Side-chain replacements in a nanobody against UPF0102 protein A3738_15885

The binder covers a surface of UPF0102 protein A3738_15885, from an unclassified Oleiphilus, that takes in one face of a helix, an adjacent strand, the loop between them and the C-terminal tail of the sequence shown. All complexes here are modelled, and the binding outcomes drawn from them are predictions rather than measurements.

Target sequence: MNNKGTKYERLAEKHLLKNGLKLIARNYSCRLGEIDLIMRDHHAIVFVEVRYRKTDTFGSAQESINNPKQAKLVKTALLYMQQHKLFDSTCRFDTVTFDTHECKQPINWIKSAFGAH

Starting nanobody: QVQLVESGGGLVQAGGSLRLSCAASGRTSSLIGMGWFRQAQGKEREFVATIILVIDSTYYTNSVKGRFTISRDDATNTVYLQMNSLKPEDTAIYYCAAQRFPYRIRFTGESSYNYWGQGTQVTVSS

The predicted pose of the binder on its target:
Amino acid sequence: MNNKGTKYERLAEKHLLKNGLKLIARNYSCRLGEIDLIMRDHHAIVFVEVRYRKTDTFGSAQESINNPKQAKLVKTALLYMQQHKLFDSTCRFDTVTFDTHECKQPINWIKSAFGAH
Amino acid sequence: QVQLVESGGGLVQAGGSLRLSCAASGRTSSLIGMGWFRQAQGKEREFVATIILVIDSTYYTNSVKGRFTISRDDATNTVYLQMNSLKPEDTAIYYCAAQRFPYRIRFTGESSYNYWGQGTQVTVSS
């Protein structure tokens, strides 16, 4: 994790706290992968992926479990829930994206960004 | 387009064993979990056990821990519930259920399961 990634993770955390979420963990890591932020939104455990990119970045299939990066993230999150005995809890996956070229809306928070369509 | 077919129910004496099977067919690659729920006469349907397919992990309701074991056979897309040391209180219709990856996940909540079998009766006599 470089200094730029850590900066955006802290900004995302601040934004989510301001919007009523509670912090559970930062930079959770296991053999299967990593999760940038784990938050609580009322009764739900929220796994957050923080992204930053320039405006000329190609789009990707961010909404499909077929995406290897998303599949790895999902497996890591479910292992976290197993290890913390949270399977009786609801979870979801959010993204927080920063566009380094935009001044007017630097934070794009998408709730439930991953899932089967 | 996932179909679930249960088998293995029946009548058994208290202390006995039964093994339930749930064969899944169709677009099974989208499933993240499969599990079992049961409904006793006059009661609400309740969670029994689940296997989280993507991490190969199991979870059980407290009343069946140590007696029931959920397992899977990926070659046949089948999930099993081995029920040992059966009690009259285990008498119920047992339903197989499957969950694809929705935008929100809860493995013990029946509303999170997209596909259901027709159920199989388990009766445990004293």
């Amino acid at each position: 994790m470089n200094n730029k990634g850590t900066k955006y993770e802290r900004l995302a955390e601040k934004h989510l706290l301001k919007n009523g979420l509670k912090l559970i963990a930062r930079n959770y890591s296991c053999r299967l992968g990593e999760i940038d932020l784990i938050m609580r939104d009322h009764h739900a455990i929220v796994f957050v992926e923080v992204r930053y990119r320039k405006t000329d970045t190609f789009g990707s299939a961010q909404e499909s479990i077929n995406n290897p990066k998303q599949a790895k993230l999902v497996k890591t999150a479910l292992l976290y829930m197993q290890q913390h005995k949270l399977f009786d809890s609801t979870c979801r996956f959010d993204t927080v994206t920063f566009d380094t070229h935009e001044c007017k809306q630097p934070i794009n928070w998408i709730k439930s960004a991953f899932g089967a369509h | 387009q996932v179909q679930l077919v249960e088998s293995g129910g029946g009548l058994v004496q208290a202390g006995g064993s039964l093994r339930l099977s749930c064969a899944a067919s169709g677009r099974t690659s989208s499933l993240i979990g499969m599990g079992w729920f049961r409904q006793a006469q006059g009661k609400e349907r309740e969670f029994v056990a689940t296997i989280i397919l993507v991490i190969d992990s199991t979870y059980y309701t407290n009343s069946v821990k140590g007696r029931f074991t959920i397992s899977r056979d990926d070659a046949t897309n089948t999930v099993y519930l081995q029920m040992n040391s059966l009690k009259p209180e285990d008498t119920a219709i047992y339903y197989c259920a499957a969950q694809r990856f929705p935008y929100r996940i809860r493995f013990t909540g029946e509303s999170s399961y997209n596909y259901w079998g027709q159920g199989t009766q388990v009766t445990v006599s004293s």

Residues are numbered sequentially along each chain, not by an antibody scheme, and belong to the binder unless marked as the target's. At the start, the binder's CDR2 loop lies against the helix and target F87, while CDR3 reaches all four parts of the surface. Each candidate is made from the template, the best design so far, and compared with it.

Applied to the starting binder, S57→N with Y59→F is predicted to be detrimental to binding. In the template's CDR2, S57 hydrogen-bonds to target Q82 and Y59 rests on target F87. The candidate cannot be placed reliably on the target, so its contacts offer no explanation.

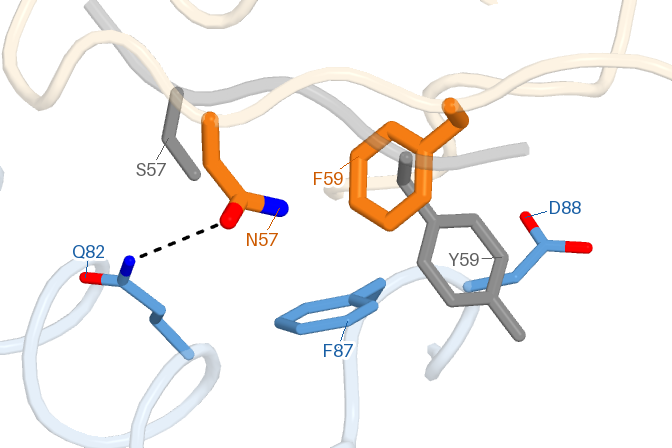
S57→N and Y59→F near target Q82, F87 and D88, with old side chains gray, new ones orange and target residues blue. Throughout, dashed lines are the polar contacts of just the one model drawn; the text goes by what most predictions agree on, which may be fewer bonds.

If the binder receives I55→Y and I105→M, it is expected to bind less strongly. I55 lies on target K75, L78 and L79 in the helix, and I105 pairs backbone to backbone with target C91 in the strand. Larger or longer side chains may fit poorly here, but the model settles on no dependable arrangement.

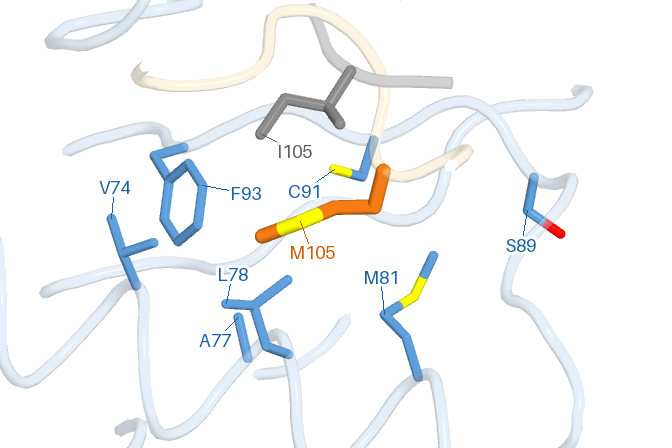
I105→M among target L78, M81, C91 and F93.

For F101→L in CDR3, the predicted result is a gain in binding. Leucine gives up target I65 but keeps target V74, F93, F114 and G115, along with the backbone hydrogen bond to target A116. A smaller aliphatic side chain probably fits this hydrophobic patch more comfortably than a ring. This candidate becomes the template.

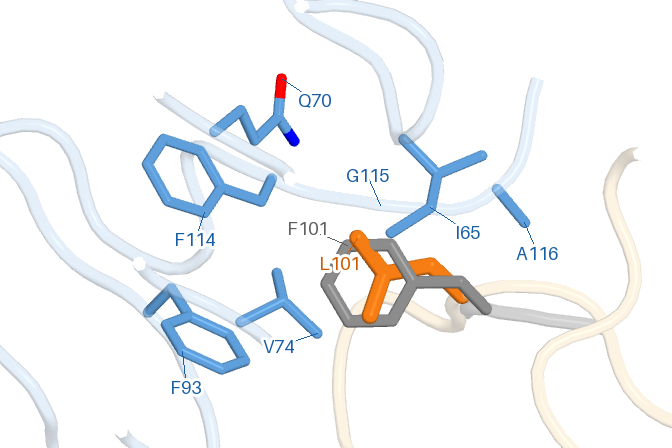
F101→L among target I65, V74, F93, F114 and A116.

The next candidate carries F107→L and T108→H, and its computed binding is far weaker than the template's. F107 spans target L78 and F87, while T108 hydrogen-bonds to target D88. Both interactions are put at risk, but the candidate's position is too uncertain to show which matters.

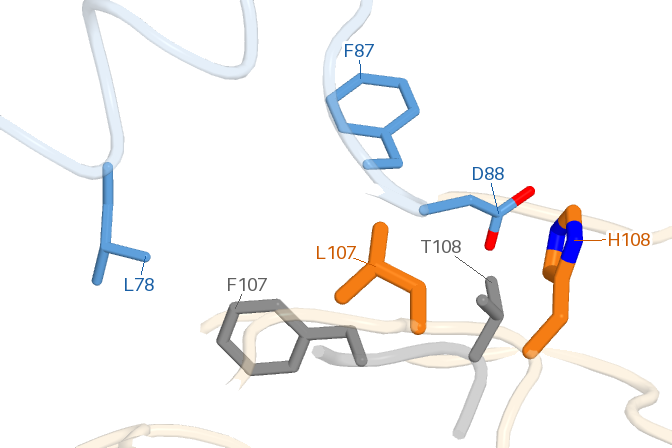
F107→L and T108→H beside target L78, F87 and D88.

Versus the template, L31→N with R104→Y is predicted to bind far better. Position 31, in CDR1, has no stable target contact in either form. R104 touches target T90 but sits close to the like charge of target R92, whereas tyrosine lies against both. Elsewhere, I52 and V54 gain target L78, and R100 leaves target A116. Exchanging repulsion for packing is a plausible cause, although the replacements are not tested separately. Both are carried forward.

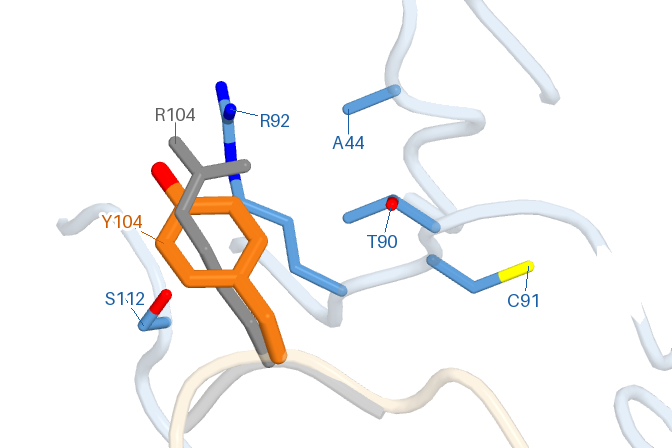
R104→Y beside target T90, C91 and R92.

P102→L is predicted to lower affinity. Both residues only graze target G115 and A116, but with leucine at 102, L101 loses target V74, and I52 and V54 lose target L78. New contacts from I32 and I105 apparently do not compensate. The effect may be indirect, arising from the shape of CDR3.

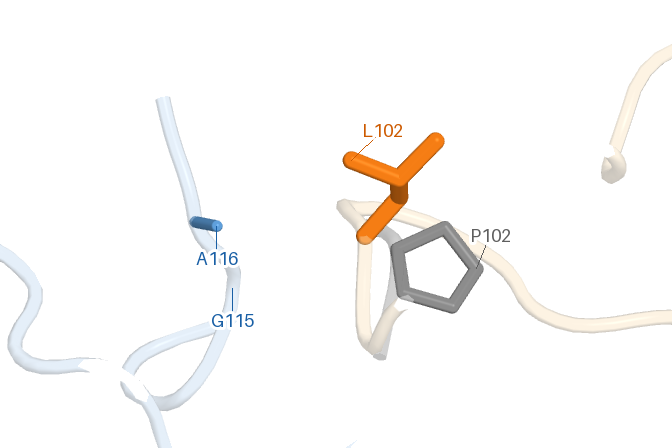
P102→L near target G115 and A116.

Applied to the template, Y104→G is predicted to harm binding. The ring's packing against target T90 and R92 disappears, and glycine scarcely reaches the strand. Since glycine is also uncharged, tyrosine seems to offer more than relief from repulsion.

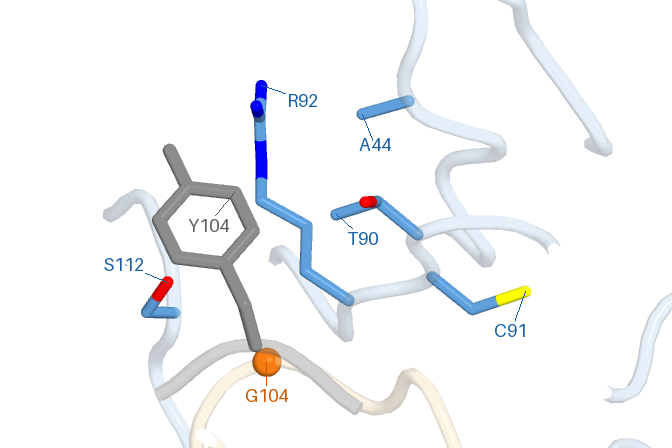
Y104→G beside target T90, C91 and R92.

If Y103→L is combined with Y104→G, the binder is expected to bind far less strongly. Y103 lies on target S112 and G115 and makes a backbone hydrogen bond to the former. Leucine instead meets target G115 and A116, without that bond. The loss exceeds that from Y104→G alone, which suggests that the hold on target S112 matters, at least in this background.

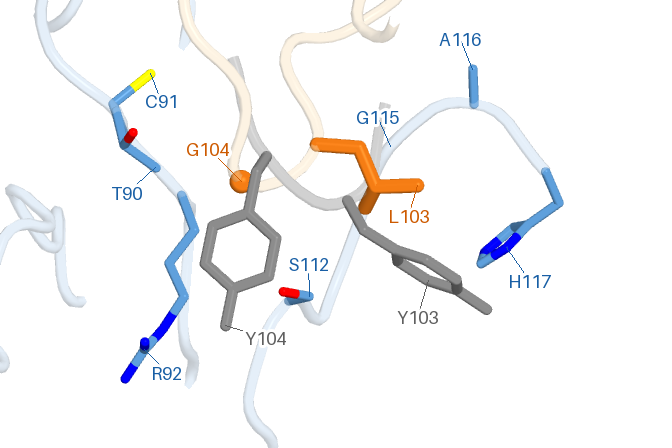
Y103→L and Y104→G with target T90, R92, S112, G115 and A116.

For L101→Y with R106→V, the computed result is a large loss of binding. Tyrosine retains the backbone bond to target A116 but loses target F93. R106 forms a salt bridge with target D88 and hydrogen-bonds to its backbone, while valine does neither and touches only target T90. The lost charge pair, the bulkier residue at 101, or both could be responsible.

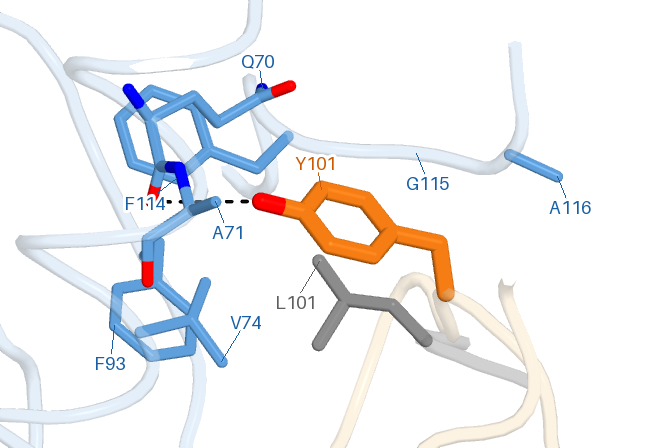
L101→Y among target V74, F93, F114 and A116.

Another candidate carries Y103→R and Y104→F, and its predicted binding is on par with the template's. Arginine keeps the backbone bond to target S112 and adds a hydrogen bond to target H117. Phenylalanine covers target T90 and R92 as tyrosine does, suggesting that the ring matters more than the hydroxyl. The template stays unchanged.

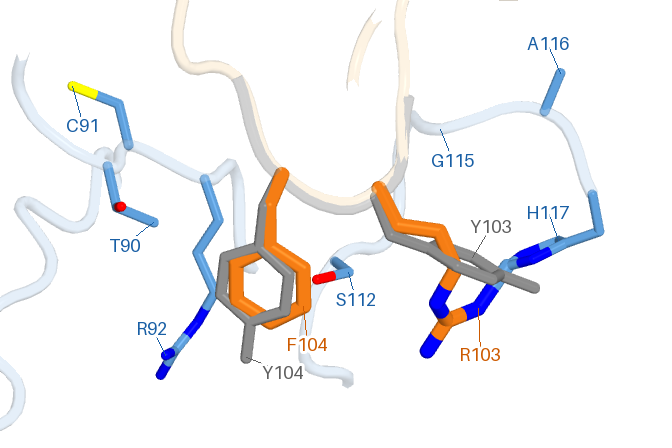
Y103→R and Y104→F with target T90, R92, S112 and H117.

Versus the template, S57→G binds worse in the model. Serine hydrogen-bonds to target Q82 and touches target F87, whereas glycine only brushes the former. This small polar side chain appears to help secure CDR2, though glycine's flexibility may also contribute.

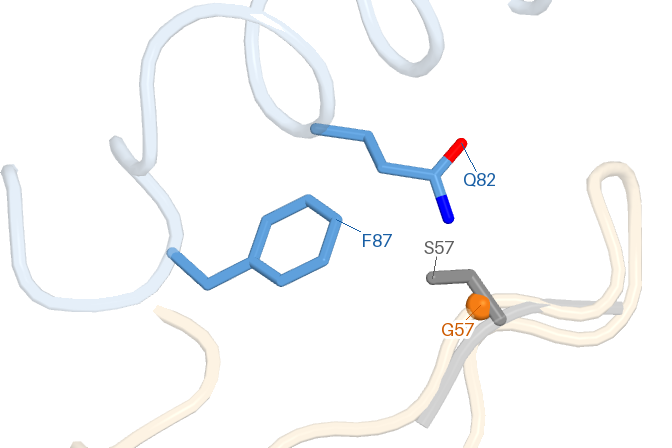
S57→G beside target Q82 and F87.

The candidate with L101→F and F107→V is predicted to have lower affinity. Phenylalanine at 101 keeps the backbone bond to target A116 but does not reach target F93. Valine at 107 stays bonded to the backbone of target F87 yet gives up target L78 and M81 in the helix. Reversing the earlier gain at 101 probably accounts for some of the loss, so the cost of the shorter side chain at 107 is unclear.

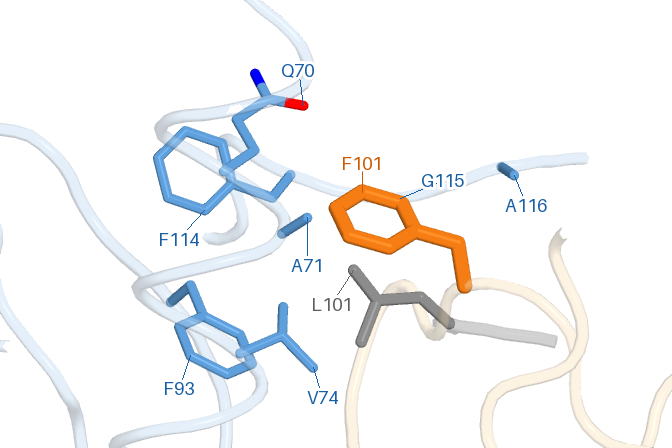
L101→F among target V74, F93, F114 and A116.

Applied to the template, R100→A with I105→V is predicted to be about neutral for binding. R100 no longer has a stable target contact, and alanine makes none either. Valine at 105 loses target F93 but preserves the backbone pairing with target C91, which may count for more than the extra carbon of isoleucine. Neither replacement is carried forward.

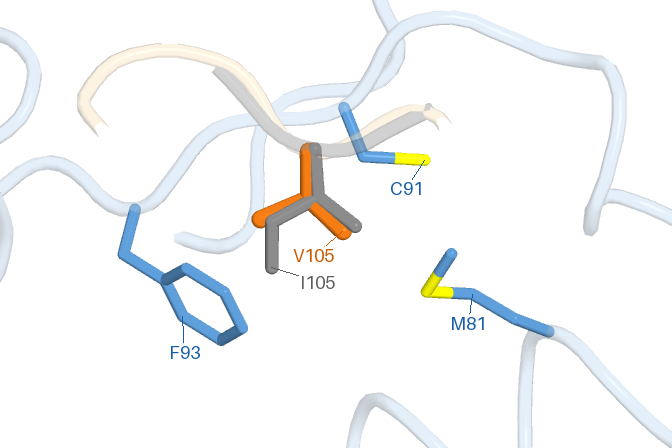
I105→V beside target M81, C91 and F93.

If the binder receives V54→Y and Y59→S, it is expected to bind much less strongly. Tyrosine at 54 extends the helix contact from target L78 to target V74 and K75, but serine at 59 nearly loses target F87. Wider coverage of the helix presumably either fails to offset the missing ring at 59 or is itself a poor fit.

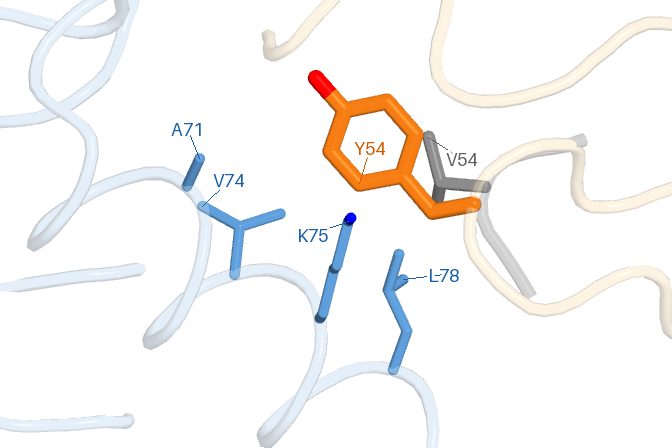
V54→Y against target V74, K75 and L78.

For Y59→D with F107→L, the predicted result is a large loss relative to the template. Both new residues still touch target F87, but position 107 loses target L78, and aspartate puts a charge against a nonpolar ring. This part of the target seems to prefer the original aromatic partners, although neither replacement is isolated.

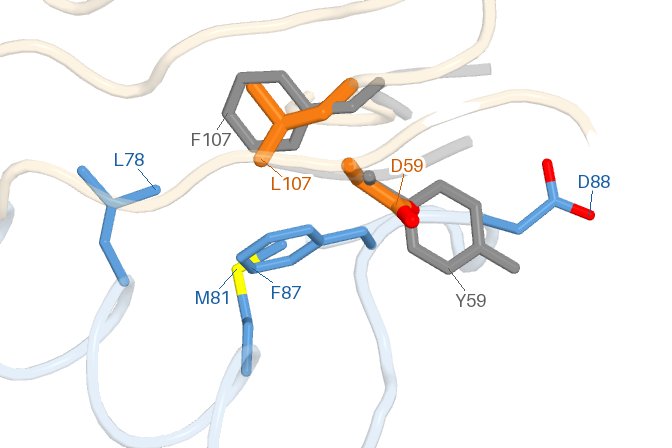
F107→L and Y59→D beside target L78, M81, F87 and D88.

The next candidate carries P102→N and Y103→R, and its computed binding is stronger than the template's. Asparagine, like proline, only skims target G115 and A116. Arginine keeps the backbone bond to target S112 and trades target G115 for H117. Elsewhere, I55 gains target K75 and I105 regains its packing against target C91, while I52 and V54 leave target L78 and L101 leaves target F93. These mixed changes do not clearly explain the gain. Since Y103→R gives parity when paired with Y104→F, releasing the proline's constraint may help the loop settle, but neither replacement is tested alone. Both are kept.

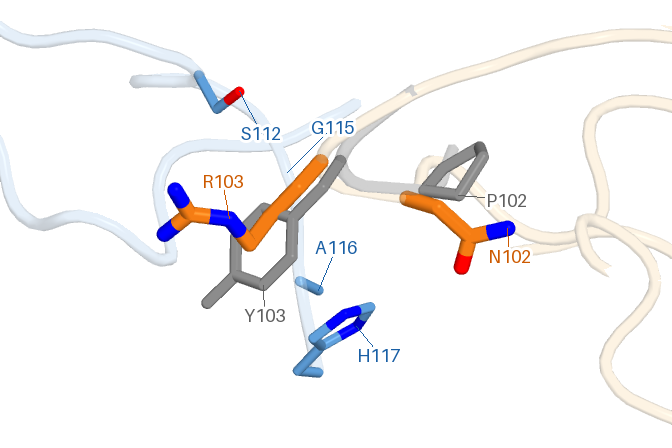
Y103→R and P102→N beside target S112, G115, A116 and H117.

This candidate is the best design overall. It differs from the start by L31→N, F101→L, P102→N, Y103→R and R104→Y, and is predicted to bind far better, with a confidently modelled interface.

Final nanobody: QVQLVESGGGLVQAGGSLRLSCAASGRTSSNIGMGWFRQAQGKEREFVATIILVIDSTYYTNSVKGRFTISRDDATNTVYLQMNSLKPEDTAIYYCAAQRLNRYIRFTGESSYNYWGQGTQVTVSS

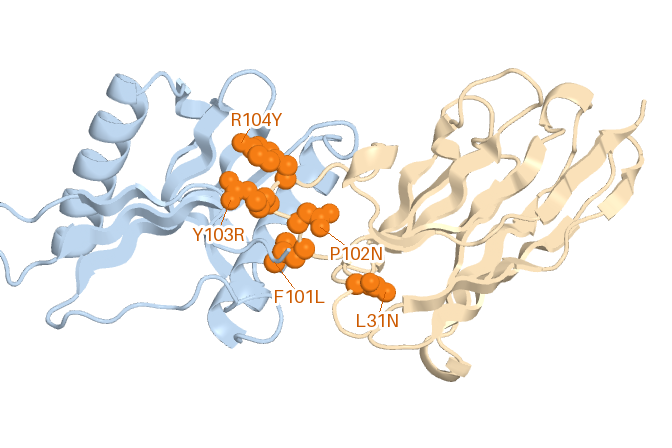
The final complex, with the target pale blue, the binder pale orange and the side chains that differ from the start as orange spheres.

Against this target, the predictions favor a CDR3 that makes backbone hydrogen bonds from positions 101, 103 and 105 to target A116, S112 and C91, respectively. They prefer leucine to an aromatic ring at 101, next to target V74 and F114, and an aromatic ring at 104, over target T90 and R92. Arginine or tyrosine suits 103, and isoleucine or valine suits 105. At 102, asparagine is favored in company with R103. Around target F87 and the helix, the favored designs retain the nonpolar I52 and I55, the rings of Y59 and F107, and a serine at 57 that hydrogen-bonds to target Q82. Target D88 is met by the positive charge of R106 and the hydroxyl of T108.

The predictions disfavor glycine at 57 or 104 and leucine at 102, each tested alone. Paired replacements give less certain reasons to avoid a positive charge beside target R92, bulkier residues at 54 or 55, leucine at 103, methionine at 105, loss of the ring at 59 or 107, and loss of the salt bridge to target D88.